# Reshaping a minibinder for the copper chaperone PCu(A)C

How can a small helical protein grip a surface where methionines and prolines lie among histidines, amides and charged side chains? Covering the nonpolar groups is favorable, but any polar group covered along with them gives up water and needs a new partner. This is the problem posed by a patch of strands and loops on the copper chaperone PCu(A)C from Sphingomonas.

Target sequence: MIRQLLLPALLVLAACGQQGSPDIELHNAWARPTVGQAPAAVYVTIDNKSGSDDRLTGAFSDHAAMAMVHQNEFIDGVSKMRMAGEINIPAGETIEMTPGGTHVMLEGLRAPLKPGDRFDLVLRFKESGDKTVKVTVMKPEGQ

Starting binder, 64 residues: MYRVAERFIRDHPELFRRYYSGDTQDYFMNSYFYLYRKYPGDEEKQYRELEKAFRDYIRLFYGE

All structures and binding outcomes here are computed predictions, and none comes from an experiment. Each mutant is made from, and compared with, the best design so far, called the parent.

## Y62N

Binder Y62, in helix 3, rests against target P140. With Y62N, the predicted association with the target seems to hold.

Asparagine finds no lasting partner. Elsewhere, binder F61 leaves target V35, while binder M29 and F33 pick up target M81 and M68, respectively. The tyrosine ring appears dispensable, but the parent is kept.

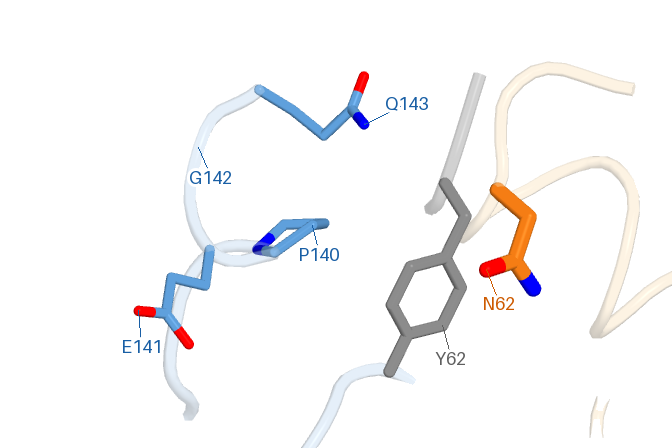
Y62N beside target P140, E141, G142 and Q143, with the old side chain gray, the new one orange and target residues blue. Dashes in these pictures mark polar contacts in a single prediction; the text counts only contacts that most of the models share.

## K38I

In helix 2, binder K38 donates a hydrogen bond to target Q37. One would expect the K38I mutant to bind about as tightly as the parent.

Isoleucine makes no persistent contact. The lost bond may be worth little because water can satisfy both partners. The change is not adopted.

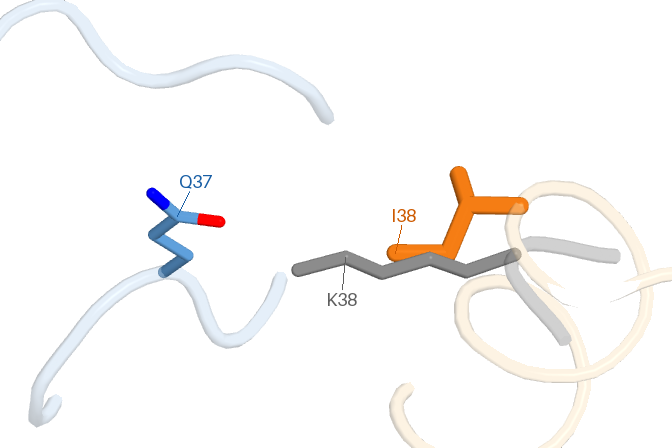
K38I beside target Q37.

## Y34R and L60G

Binder Y34, in helix 2, hydrogen-bonds to target Q37 and lies against Q37, P39 and E107. Binder L60, in helix 3, touches target V35. Following Y34R and L60G, the binder is predicted to bind more weakly.

No reliable bound arrangement emerges, and the pair is dropped. Both changes remove nonpolar packing surface, and glycine tends to loosen helices, so either could be responsible.

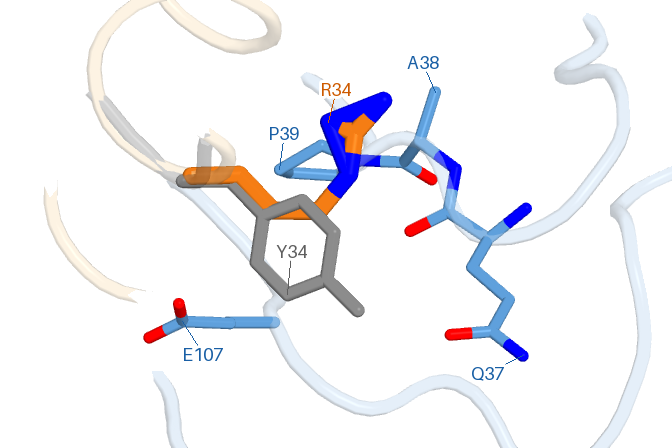
Y34R, overlaid on the parent's pose, with target Q37, A38, P39 and E107.

## Y19R

Binder Y19 lies in helix 1, without a regular target partner. Carrying Y19R, the binder roughly matches the parent in modelled binding.

Arginine also stays out of contact. Binder Y34 and Y62 lose their packing against target Q37 and P140, apparently at little cost. The parent stands.

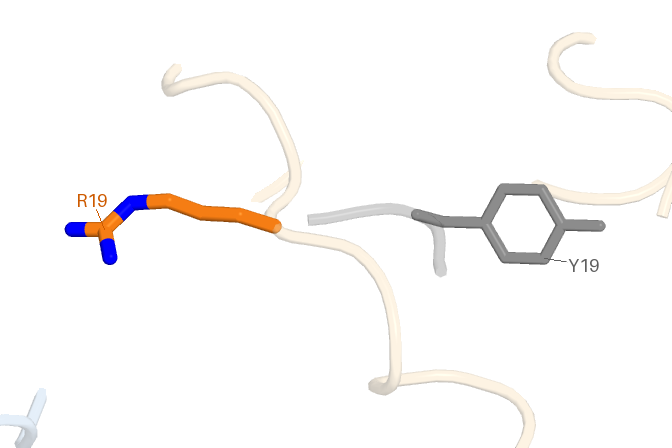
Y19R, with the old binder overlaid on the new pose and no target residue near enough to draw.

## S21H

Binder S21, in a loop, only grazes target E141. The S21H mutant's predicted affinity is essentially maintained.

Histidine does not settle against the target, and binder D23 slips off target P99. Neither lost contact seems important, and serine stays.

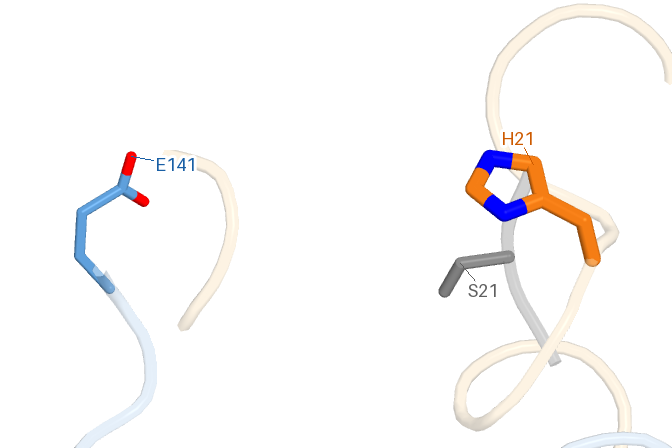
S21H near target E141.

## Y2E

In the binder's N-terminal loop, Y2 leans on target K80 and hydrogen-bonds to the backbone of M81. With Y2E, the computed association seems about the same.

Glutamate could in principle pair with that lysine, but makes no stable contact. The tyrosine's interactions therefore appear to add little. The parent is unchanged.

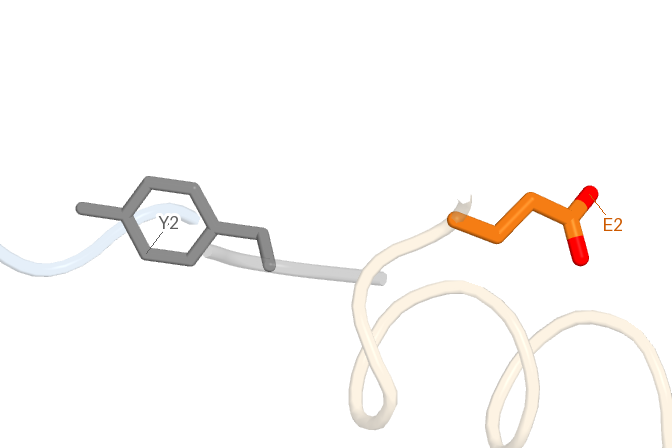
Y2E, with the old binder overlaid on the new pose and no target residue within drawing range.

## F61R and Y62L

In binder helix 3, F61 covers target P33, V35 and P140, and Y62 shares P140. One would expect the mutant with F61R and Y62L to bind more weakly than the parent.

Its placement on the target is uncertain, and it is set aside. Since position 62 tolerates asparagine, suspicion falls on arginine at 61, a charge facing nonpolar loop residues, although this pair cannot isolate the cause.

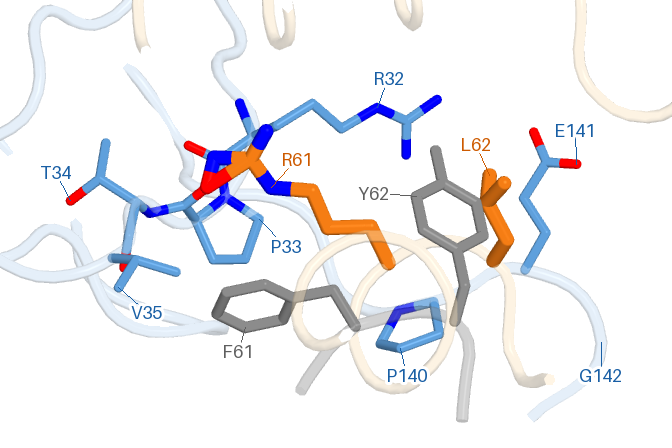
F61R and Y62L with target R32 to V35 and P140 to G142.

## Y2L and Y62S

These changes replace tyrosines at opposite ends of the binder: Y2, on target K80 and M81, and Y62, on target P140. Following Y2L and Y62S, modelled binding is about as strong as before.

Leucine still meets target K80, while serine just brushes Q143. Binder M29 and F33 gain methionine contacts, perhaps offsetting the hydrogen bonds that binder Y34 and K38 lose to target Q37. Neither change is retained.

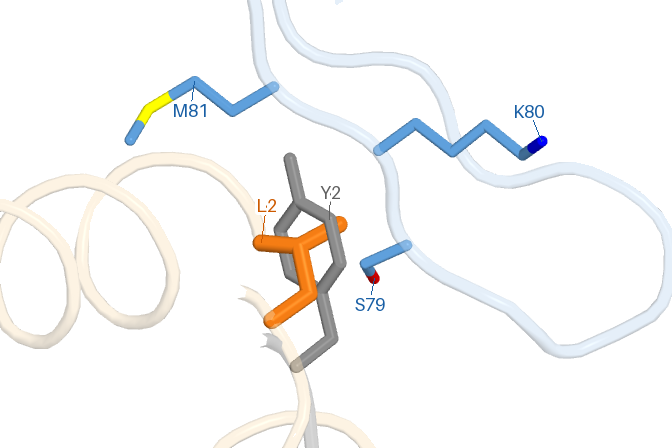
Y2L beside target S79, K80 and M81.

## Y2M

Methionine now replaces binder Y2, whose partners are target K80 and the M81 backbone. The Y2M binder is level with the parent in predicted binding.

The flexible side chain lies against both residues, and binder M29 also reaches target M81. Added packing may balance the missing hydrogen bond, though the glutamate mutant suggests that this position is simply permissive. The starting design remains the parent.

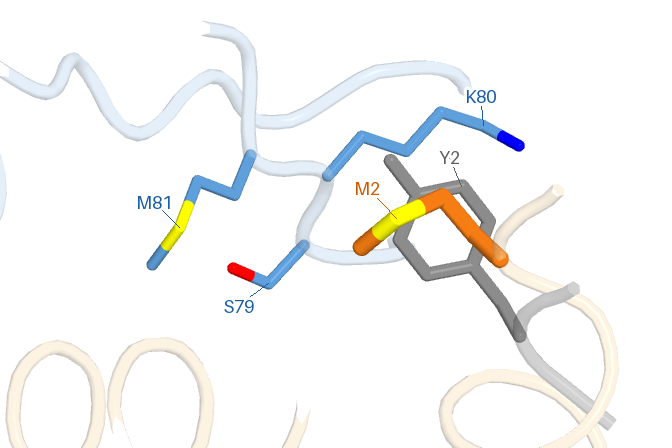
Y2M beside target S79, K80 and M81.

## Y2F and P13A

Y2F removes the hydroxyl from the binder tyrosine that meets target K80 and M81. P13A replaces a helix 1 proline with no regular target contact. This mutant's predicted affinity increases, and it becomes the parent.

Binder F2 and M29 both rest on target M81, while binder F61 loses target P33 and V35. Phenylalanine may suit the methionine surface, and alanine may steady the helix by restoring the backbone NH that proline lacks. The credit cannot be assigned to either alone.

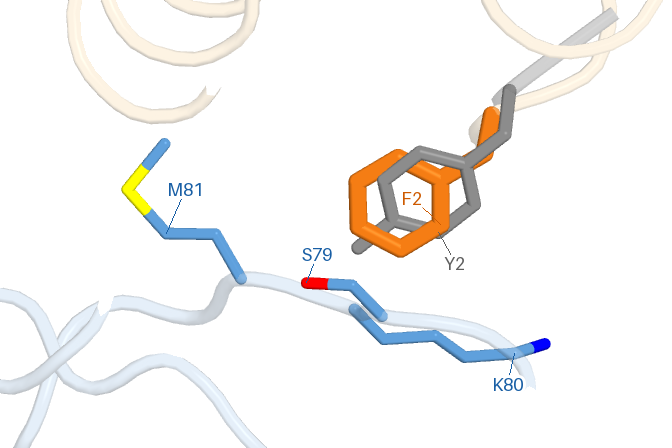
Y2F beside target S79, K80 and M81.

## D26Y and R37E

Both positions lie in binder helix 2. D26 hydrogen-bonds to target Y43, N72 and the G100 backbone, nestling against P99 and H103. R37 touches target M66 and forms a salt bridge with E107. With D26Y and R37E, the predicted association seems to deteriorate sharply.

The complex cannot be modelled with confidence, and both changes are discarded. Tyrosine probably crowds a compact polar site, while glutamate would face a like charge. Either or both could explain the loss.

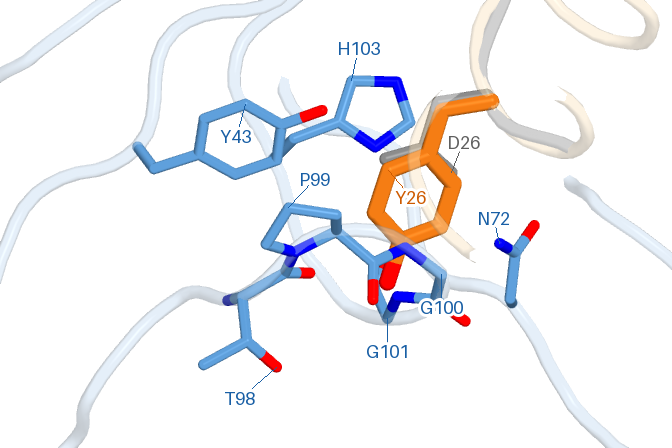
D26Y, overlaid on the parent's pose, with target Y43, N72, P99, G100 and H103.

## D26Q

Here binder D26, the partner of target Y43, N72 and G100, is changed alone. One would expect D26Q to bind more weakly than the parent.

Glutamine keeps the bonds to target N72 and G100 and adds one to H103, but loses Y43. The backbone hydrogen bond between binder G22 and target G100 also disappears. A longer, neutral side chain apparently disturbs the close fit, so aspartate stays.

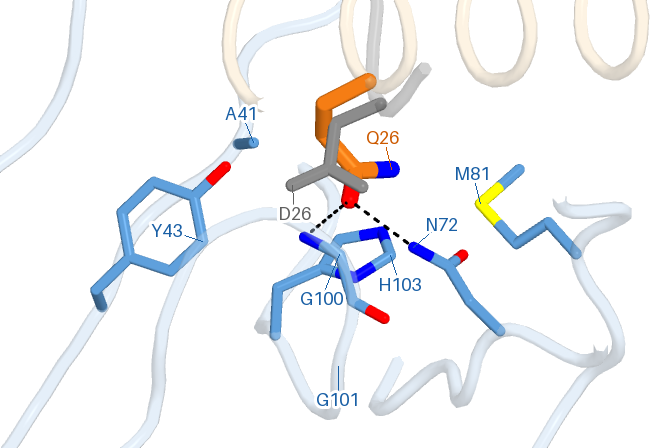
D26Q among target Y43, N72, G100 and H103.

## E6K

Binder E6, in helix 1, makes only glancing contact with target K80. Following E6K, the binder is predicted to bind more strongly.

Lysine lies against target V78. Reversing the charge may also favor the nearby acidic D76 of the target, although no salt bridge appears. E6K joins Y2F and P13A in the parent.

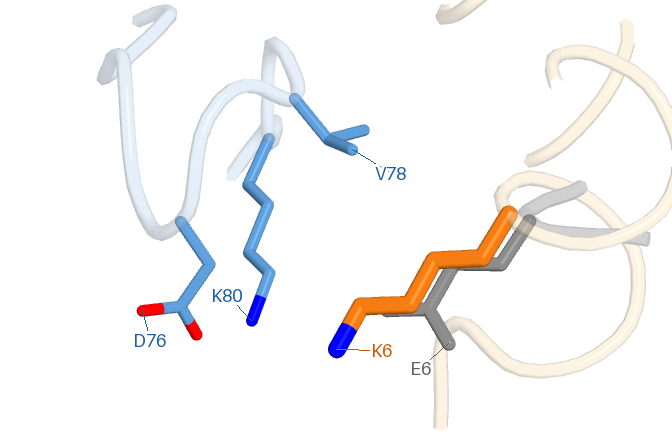
E6K near target D76, V78 and K80.

## M29E

Binder M29, in helix 2, sits against target S79 and M81. Carrying M29E, the binder underperforms the parent in computed binding.

Glutamate touches target N72 and M81 but gains no hydrogen bond or salt bridge. Its carboxylate probably sheds water without compensation, a cost that methionine largely avoids. The change is rejected.

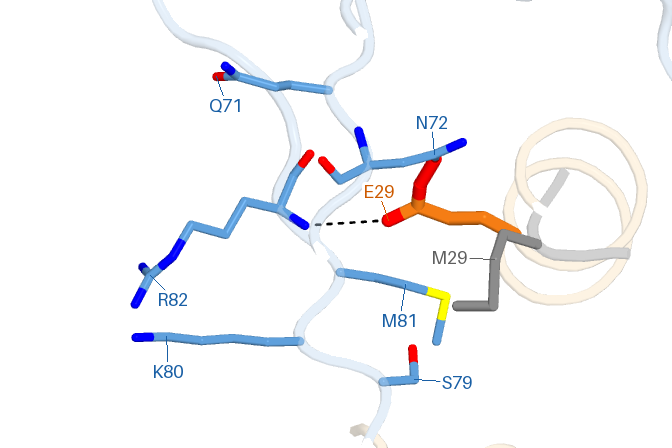
M29E among target N72, S79, K80 and M81.

## N30V and R37F

In binder helix 2, N30 hydrogen-bonds to target H103 and fits against P39, H103 and M105, while R37 pairs with target E107. With N30V and R37F together, predicted affinity falls steeply.

No dependable pose is found, and the parent is kept. Neither new side chain can supply the polar interaction it replaces, and valine is a poor helix former. These are plausible causes, but their shares are unknown.

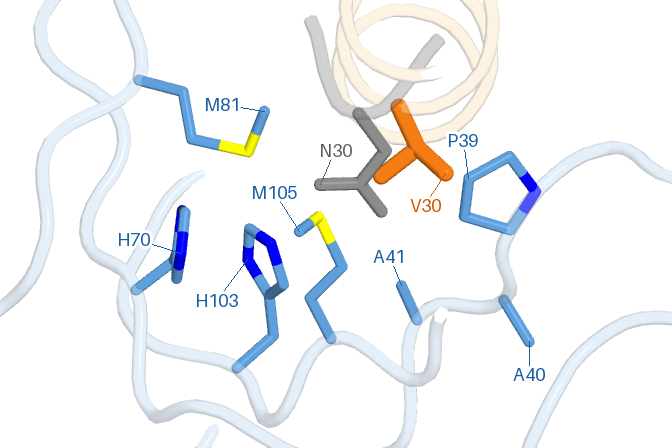
N30V among target P39, H70, M81, H103 and M105.

## Y20K

Binder Y20 occupies a loop and has no lasting contact with the target. With Y20K, the modelled association seems to improve greatly, and this mutant becomes the parent.

Lysine finds no partner either, and the hydrogen bonds from binder Y34 and K38 to target Q37 vanish. The contacts do not explain the gain. An effect on the binder's own loop shape or overall charge is possible.

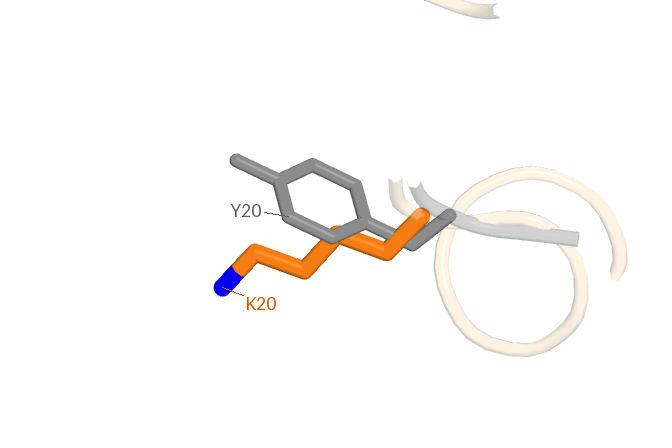
Y20K, with no target residue close enough to draw.

## Y27L and F61Q

Binder Y27, in helix 2, covers target A38, and binder F61 now lies against target R32 and P140. One would expect the mutant with Y27L and F61Q to bind less tightly than the parent.

Leucine scarcely reaches target A38 and P39. Glutamine keeps P140 and hydrogen-bonds to the target backbone at P33, E141 and G142. The new bonds apparently fail to repay the loss of aromatic packing at one or both positions, and the pair is dropped.

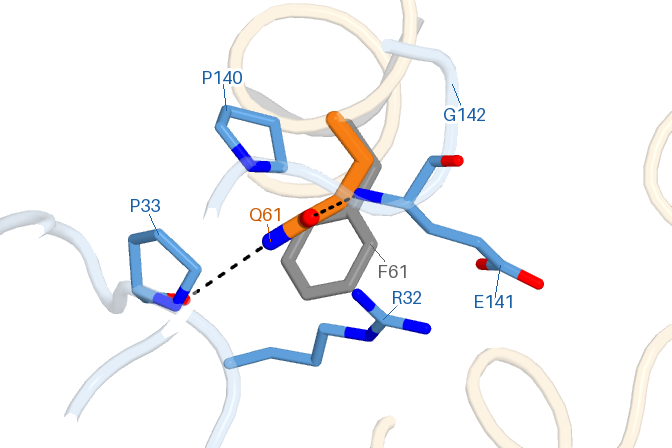
F61Q with target R32, P33, P140, E141 and G142.

## D26E

D26E keeps the charge of binder D26 but adds a methylene group to the side chain held by target Y43, N72 and G100. The mutant's predicted affinity decreases greatly.

No trustworthy pose results, and the change is discarded. Charge alone is evidently insufficient. Taken with D26Q, this suggests that the site needs the short reach of aspartate.

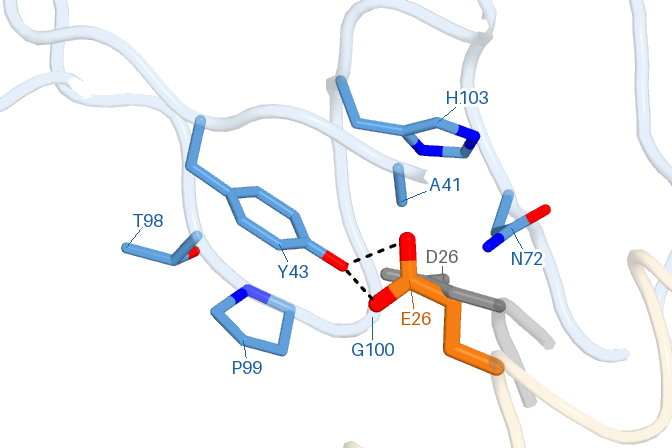
D26E among target Y43, N72, P99, G100 and H103.

## What the target asks of a binder

The best design carries Y2F, E6K, P13A and Y20K, and its predicted binding is far better than that of the starting design.

Final sequence: MFRVAKRFIRDHAELFRRYKSGDTQDYFMNSYFYLYRKYPGDEEKQYRELEKAFRDYIRLFYGE

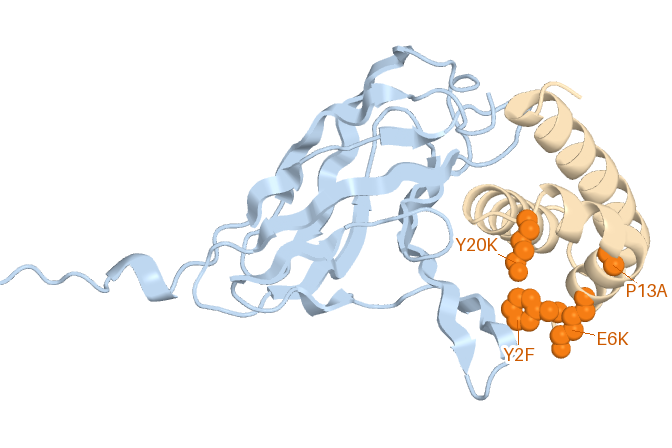
The whole final complex, with the target pale blue, the binder pale orange and side chains that differ from the start as orange spheres.

In this confidently modelled complex, none of the changed residues touches the target consistently. Binder helix 2 carries most of the interface, so the gains may be indirect.

Within that helix, the predictions most clearly favor aspartate at 26, bonded to target Y43, N72 and G100, and methionine over an acid at 29, beside target M81. They also support keeping the small amide N30 at target H70 and H103, and the positive R37 opposite target E107, though these were changed only in pairs. Binder G22 bonds to the G100 backbone, D23 pairs with target R32, and F33 covers target H70 and M81, but none of these was varied.

Around this core, paired changes suggest a preference for aromatic or large nonpolar side chains at binder positions 27, 34, 60 and 61, against the target's loops. Positions 2, 19, 21, 38 and 62 tolerate substitution, and lysine is favored at 6 and 20. The predictions argue against lengthening residue 26, placing a carboxylate on the methionine surface, or trading aromatic packing for extra hydrogen bonds at the edge of the site.